Designing a minibinder for a nucleoside diphosphate kinase regulator

The target is a nucleoside diphosphate kinase regulator from Pararhodobacter, or possibly one domain of it.

Target sequence: MSTTAQAVKSSAKKNPRIVISEESLAHLEGLADGMLRRHPALADRLYEEIGRARIVAADKMPKDVVGMGSTVVFRDENTGQEKTVTLVYPEEADIARMRVSVTTPIGVALLGLAEGASFYWDTRDNERRMLTILSVTQPDPEG

Starting binder, 86 residues: QSFKEEIREMLYKLIEEFRDEEGMDELIEEAFEMLNEIEDLDEEDVHEDFIKLLKRVKEFAKSEKLQEFLWEIEEEFWELWLTNNQ

Folding the sequences together gives this model.
């Protein structure tokens, strides 16, 4: 039984291409490279999403798409509860401030999703949760 | 399993993995103290105390084996948080 198959999936029918800024691309590729030895399935998933992504200039990033630094509110459709995280690079990860690294299963699942998209999460107990993106807030350029 | 039961399991895993590591006695003692108090704390306090312990343990874990173990513990915690009803 492989836990990597439990990684999150977007809607299977249309699996839309994620959007990545030009400024993030090389950094994300380097992170995927760094994961290959220890977490090859996660690295492959990140590479697959990067490889099929639309690459845009930073000023052309859609405001409703999760990117690096985005704060995301999502709803667990099983319970109706809303949760908030901020997607960051590993150096900025801080579980106490709900800052989740893009190099984690949750982080890879969130990258590039738009408001209204849903993704599935299979728990260790094989319970499937559906999570829906409610809002995406981009960081201010100055912070 | 309840939130507190999951945290208890993670604390036992930390203790088992680090019990023979030099320089970790103080942090292991803190893990045992948390186990003793966990039923008397509300879930927000348990959440905060566990995160503080985990960050301190990560500062002392030098080997690749221990760093990988802690990465897995952190992922268990994120999944617990993601699926918790509170």
């Amino acid at each position: 039984m492989s836990t990597t198959a439990q990684a999150v999936k977007s809607s299977a029918k249309k699996n839309p291409r994620i959007v990545i800024s030009e400024e993030s691309l090389a950094h994300l590729e380097g992170l995927a490279d760094g994961m290959l030895r220890r977490h090859p399935a996660l690295a492959d998933r990140l590479y697959e999403e990067i490889g099929r992504a639309r690459i845009v200039a930073a000023d052309k990033m859609p405001k409703d798409v999760v990117g690096m630094g985005s704060t995301v509110v999502f709803r667990d459709e099983n319970t109706g509860q809303e949760k908030t995280v901020t997607l960051v690079y590993p150096e900025e990860a801080d579980i106490a401030r709900m800052r989740v690294s893009v190099t984690t299963p949750i982080g890879v699942a969130l990258l590039g999703l738009a408001e209204g998209a849903s993704f599935y999460w299979d728990t260790r107990d094989n319970e499937r949760r559906m999570l829906t993106i409610l809002s995406v807030t981009q960081p201010d350029p100055e912070g | 399993q309840s939130f507190k039961e999951e945290i208890r399991e993670m604390l036992y895993k930390l203790i088992e993995e680090f019990r023979d590591e030099e320089g970790m006695d103080e942090l292991i003692e803190e893990a045992f103290e948390m186990l003793n108090e966990i039923e008397d704390l509300d879930e927000e306090d348990v959440h905060e105390d566990f995160i503080k312990l985990l960050k301190r343990v990560k500062e002392f874990a030098k080997s690749e084996k221990l760093q990988e173990f802690l990465w897995e513990i952190e992922e268990e915690f994120w999944e617990l948080w993601l699926t918790n009803n509170q």

The site spans the target's strands (F74, K83, W121), loops (D94, I95, A96, M98, R124) and helices (R38, P105, I106). The binder meets it with helices 3 and 4 and its tail. All structures and binding effects here are computed, not measured. Each mutant is built on the current lead and compared with it, and residues belong to the binder unless assigned to the target.

Q: E79 forms a salt bridge with target R124, N84 and N85 hydrogen-bond through their backbones to target K83 and Q81, and E72 has no steady partner. Do E72D, E79L, N84D and N85L tend to improve or spoil predicted binding?

A: They tend to spoil it. The mutant has no reliable pose, so no single replacement can be blamed.

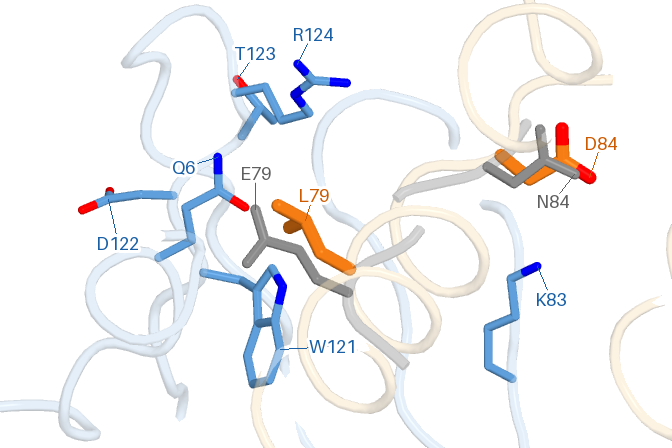
E79L and N84D near target K83, W121 and R124, with old side chains gray, new ones orange and target residues blue. In every panel, a dashed line is a polar contact in that particular model; a bond that most other predictions lack is treated as absent in the text.

Q: E64 pairs with target R37 and R38, and W78 lies against target I95, M98, V100 and I106. Do E64M and W78Y improve predicted binding, or are they a liability?

A: They are a large liability, and placement becomes uncertain. Losing the charge, shrinking the ring on a hydrophobic patch, or both could be responsible.

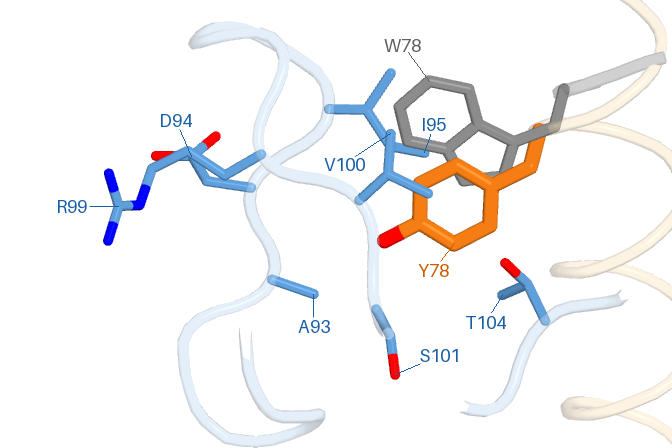
W78Y near target I95, R99 and V100.

Q: I51 rests on target I95 and A96, L82 rests on target F74, W121 and L131, and L54 and E72 lack steady contacts. Is predicted binding lost with I51A, L54Y, E72D and L82V?

A: No, much is gained, and this mutant becomes the current lead. A51 and V82 keep the same partners, Y54 reaches target I95, and E79 and T83 now meet target W121. Smaller side chains may let the helices sit closer, though the credit cannot be divided.

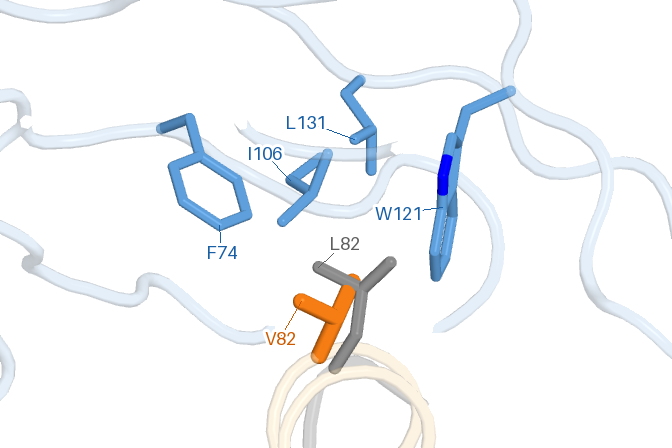
L82V among target F74, I106, W121 and L131.

Q: D72 grazes target H39 and R124, E75 touches target P105, E79 hydrogen-bonds to the backbone of target R124, and W81 contacts target K83 and M98. Which way does predicted affinity move with D72N, E75N, E79P and W81L?

A: Steeply downward, with no dependable pose. Proline probably disrupts helix 4, and leucine covers less surface than tryptophan.

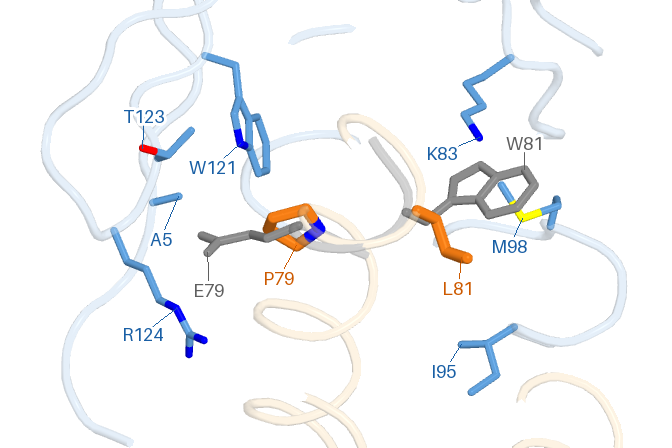
E79P and W81L near target K83, M98, W121 and R124.

Q: E64 pairs with target R37, while Q86 only brushes target Q81. Do E64I and Q86F make the modelled binder weaker?

A: Yes, much weaker, and it cannot be placed reliably. Both hydrophobic replacements of E64 accompany large losses, hinting that its charge matters, but neither comes alone.

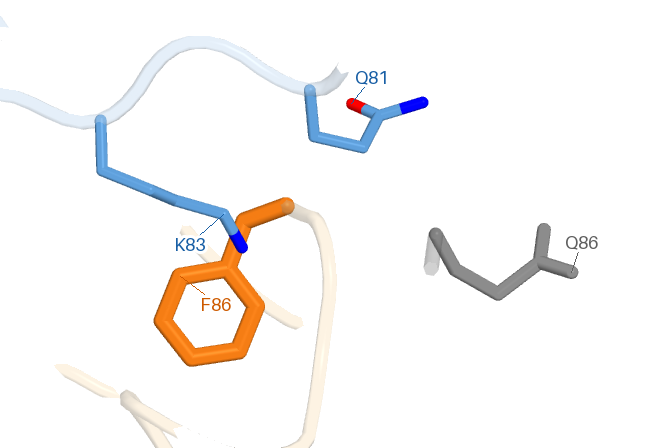
Q86F near target Q81 and K83, overlaid on the earlier design's pose.

Q: H47 lightly touches target I95 and M98, and A51 sits against target I95 and A96. Do H47G and A51D tend to improve or spoil predicted binding?

A: They spoil it badly, leaving the pose unresolved. Glycine may loosen helix 3, and aspartate would press a charge against nonpolar side chains.

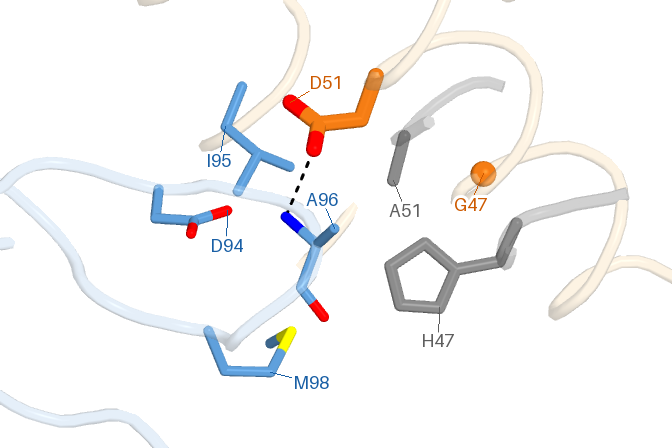
A51D and H47G near target D94, I95, A96 and M98.

Q: A51 and Y54 both lean on target I95. Do A51L and Y54K improve predicted binding, or are they a liability?

A: They are a severe liability, and no trustworthy complex emerges. Leucine may crowd the target loop, while lysine gives up an aromatic face.

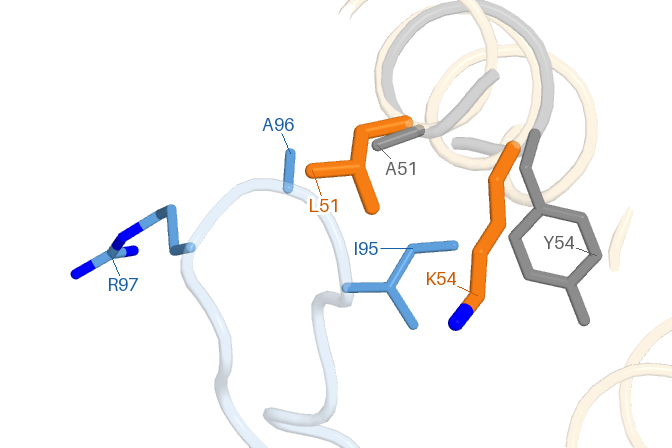
A51L and Y54K near target I95, A96 and R97, overlaid on the earlier design's pose.

Q: K58 grazes target A93, and V82 nestles against target F74, W121 and L131. Is predicted binding lost with K58N and V82W?

A: Yes, it declines. N58 has no steady partner, and W82 trades target L131 for I106. E79 and T83 leave target W121, and E76 loses a salt bridge to target R124, suggesting that the large ring props helix 4 away.

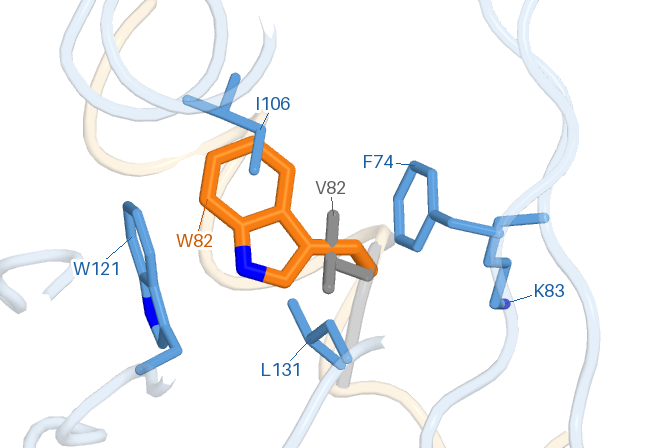
V82W among target F74, I106, W121 and L131.

Q: A51 contacts target I95 and A96. Which way does predicted affinity move with A51M alone?

A: Sharply downward. Methionine touches the same residues, but K55 loses its salt bridge to target D94 and V82 loses target L131. This isolated replacement suggests that extra bulk at 51 shifts the binder.

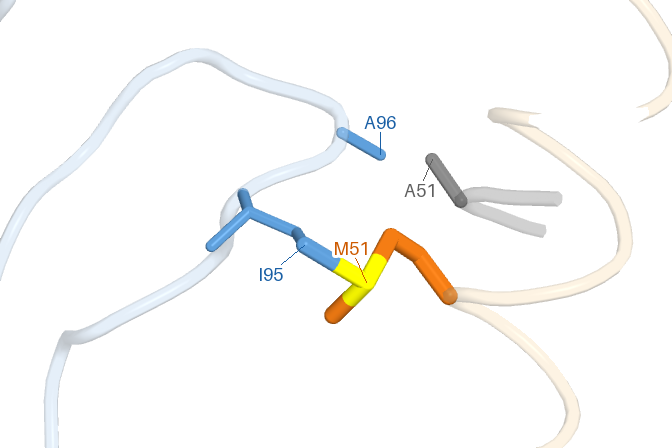
A51M against target I95 and A96.

Q: E79 touches target W121, T123 and R124, hydrogen-bonding to the last one's backbone. Does E79Q make the modelled binder weaker?

A: No, stronger, and it becomes the current lead. Q79 keeps only target W121, V82 loses target L131, and E64 regains its salt bridge to target R38. The contacts do not clearly explain the gain, though a neutral amide may cost less to bury than a carboxylate.

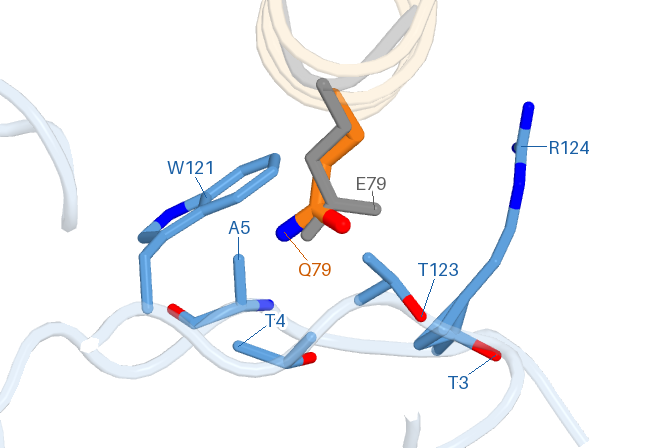
E79Q near target W121, T123 and R124.

Q: E68 lies against target R38, and T83 against target W121 and R129. Do E68F and T83E tend to improve or spoil predicted binding?

A: They tend to improve it, and both are carried forward. F68 stays on target R38. E83 hydrogen-bonds to target W121 and the backbone of target R124, and forms a salt bridge with that arginine. This network may outweigh lost contacts with target I95 and R38, but F68 could also contribute.

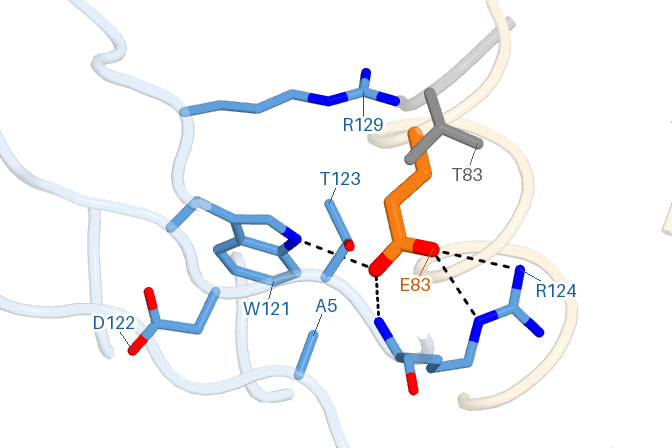
T83E near target W121, T123, R124 and R129.

Q: N85 touches target T79. Does N85D improve predicted binding, or is it a liability?

A: Neither; it is about neutral, and N85 stays. D85 pairs with target R129 but also approaches target D76, so attraction and repulsion may cancel.

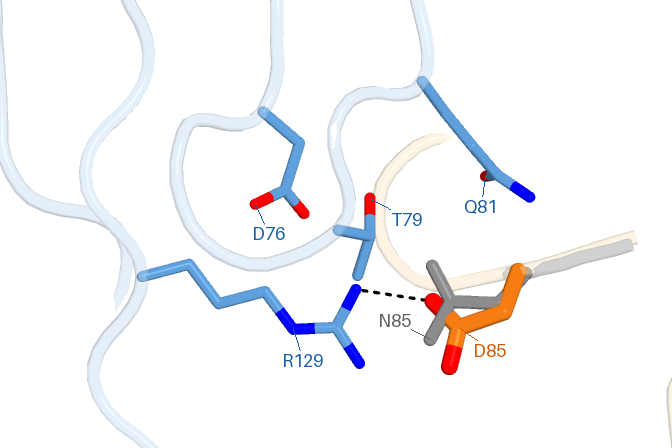
N85D near target D76, T79 and R129.

Q: A51 and E74 both contact target I95. Is predicted binding lost with A51D and E74K?

A: Yes, it declines heavily, and the binder's position is uncertain. Aspartate beside a nonpolar patch is again suspect, although the charge reversal at 74 may also hurt.

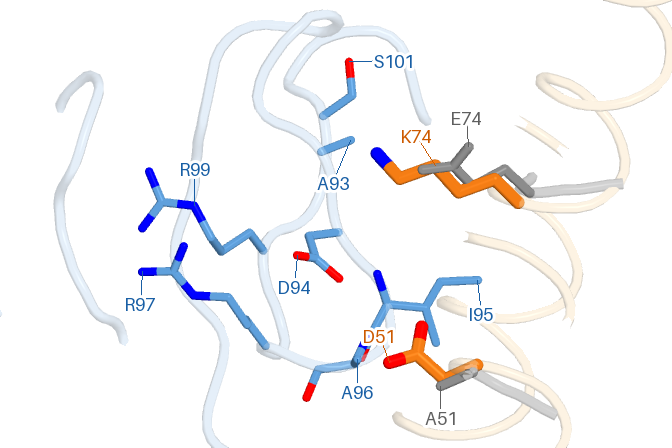
A51D and E74K near target D94, I95 and A96, overlaid on the earlier design's pose.

Q: L80 just reaches target R124, and Q86 just reaches target Q81. Which way does predicted affinity move with L80V and Q86M?

A: Downward. M86 makes a backbone hydrogen bond to target Q81, but W78 loses target V85 and R99, and W81 loses target T84. Valine suits helices less well than leucine and may unsettle both tryptophans.

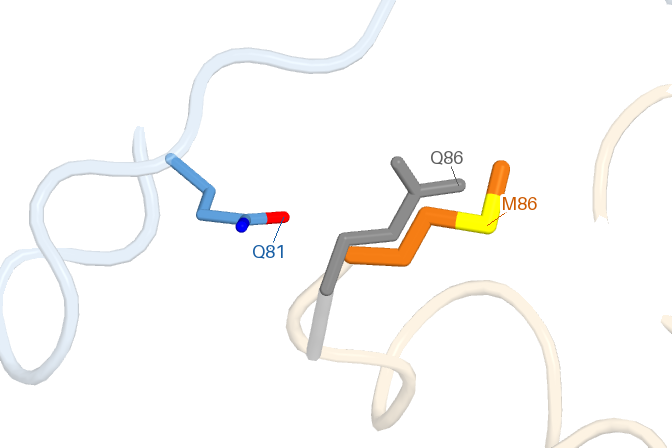
Q86M beside target Q81.

Q: E74 rests against target I95, and Q86 skims target Q81. Do E74D and Q86R make the modelled binder weaker?

A: Yes, far weaker. The shorter D74 only grazes target I95 and T104, and R86 adds no contact. Glutamate's extra reach may matter, though these small changes hardly explain so large a drop.

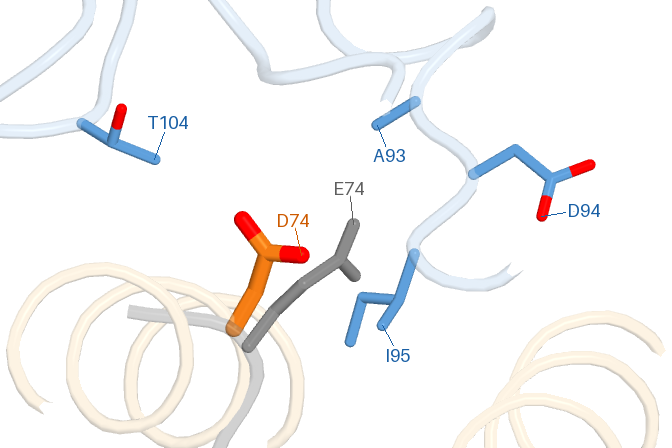
E74D near target I95 and T104.

Q: K55 forms a salt bridge with target D94, and W71 touches target M35, H39 and T103. Do K55E and W71E tend to improve or spoil predicted binding?

A: They tend to improve it, giving a new current lead. E71 and D72 both pair with target R38. E55 hydrogen-bonds to the backbone of target I95, which F50 now touches again. These gains apparently outweigh the like charges of E55 and target D94, though neither replacement is tested alone.

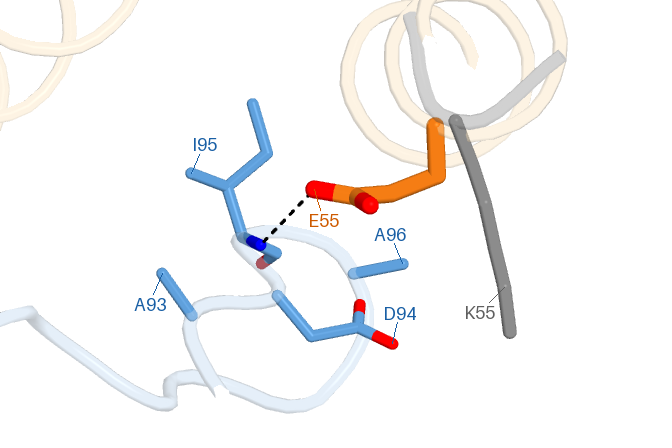
K55E near target D94, I95 and A96.

Q: E76 brushes target R124, while E83 holds it through a salt bridge and a hydrogen bond. Do E76F and E83N improve predicted binding, or are they a liability?

A: They are a liability. F76 lies against target R124, and N83 keeps its bond to target W121 but loses the arginine. Asparagine probably lacks the necessary charge and length.

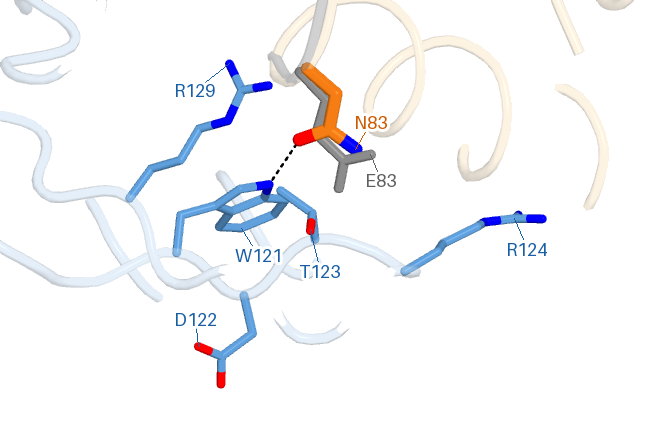
E83N near target W121, R124 and R129.

Q: H47 grazes target M98, and A51 sits against target I95 and A96. Is predicted binding lost with H47A and A51D?

A: Yes, it falls steeply. A47 skims target I95, while D51 keeps its neighbors but brings a like charge near target D94. Hydrogen bonds from V82 and E83 to the target also vanish. Every mutant containing A51D fares far worse, which points to the aspartate.

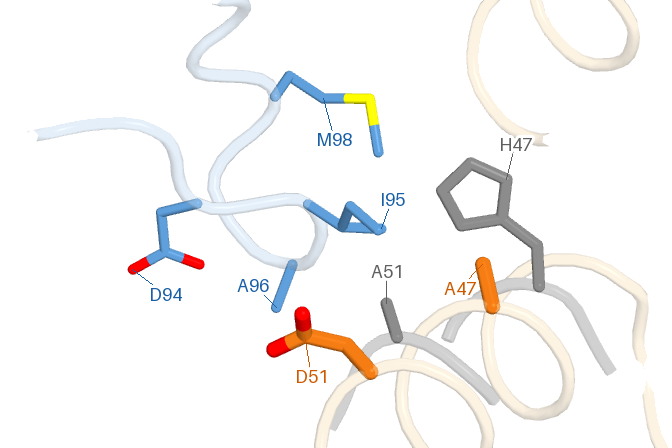
A51D and H47A near target D94, I95, A96 and M98.

The best design carries I51A, L54Y, K55E, E68F, W71E, E72D, E79Q, L82V and T83E. It is predicted to bind far better than the starting binder, with a confidently modelled interface.

Final sequence: QSFKEEIREMLYKLIEEFRDEEGMDELIEEAFEMLNEIEDLDEEDVHEDFAKLYERVKEFAKSEKLQFFLEDIEEEFWQLWVENNQ

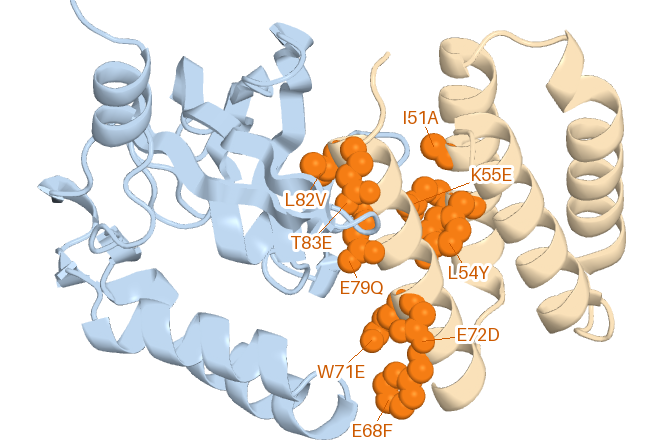
The final complex, with the target pale blue, the binder pale orange and side chains that differ from the start as orange spheres.

Against this target, the predictions favor a small nonpolar residue at binder position 51, with F50, Y54, E74 and F77 surrounding target I95. They favor keeping W78 and W81 over target V85 and M98, a compact hydrophobic residue at 82 beside target W121, and neutral glutamine at 79. Acidic side chains appear suited to 71 and 72, facing target R38, and to 83, facing target R124. Since most replacements come in groups, the firmest preferences are alanine over methionine at 51 and glutamine over glutamate at 79. The predictions argue against bulk or negative charge at 51 and, less certainly, a large ring at 82, a hydrophobic residue at 64, shorter side chains at 74 and 83, and proline or glycine in the contacting helices.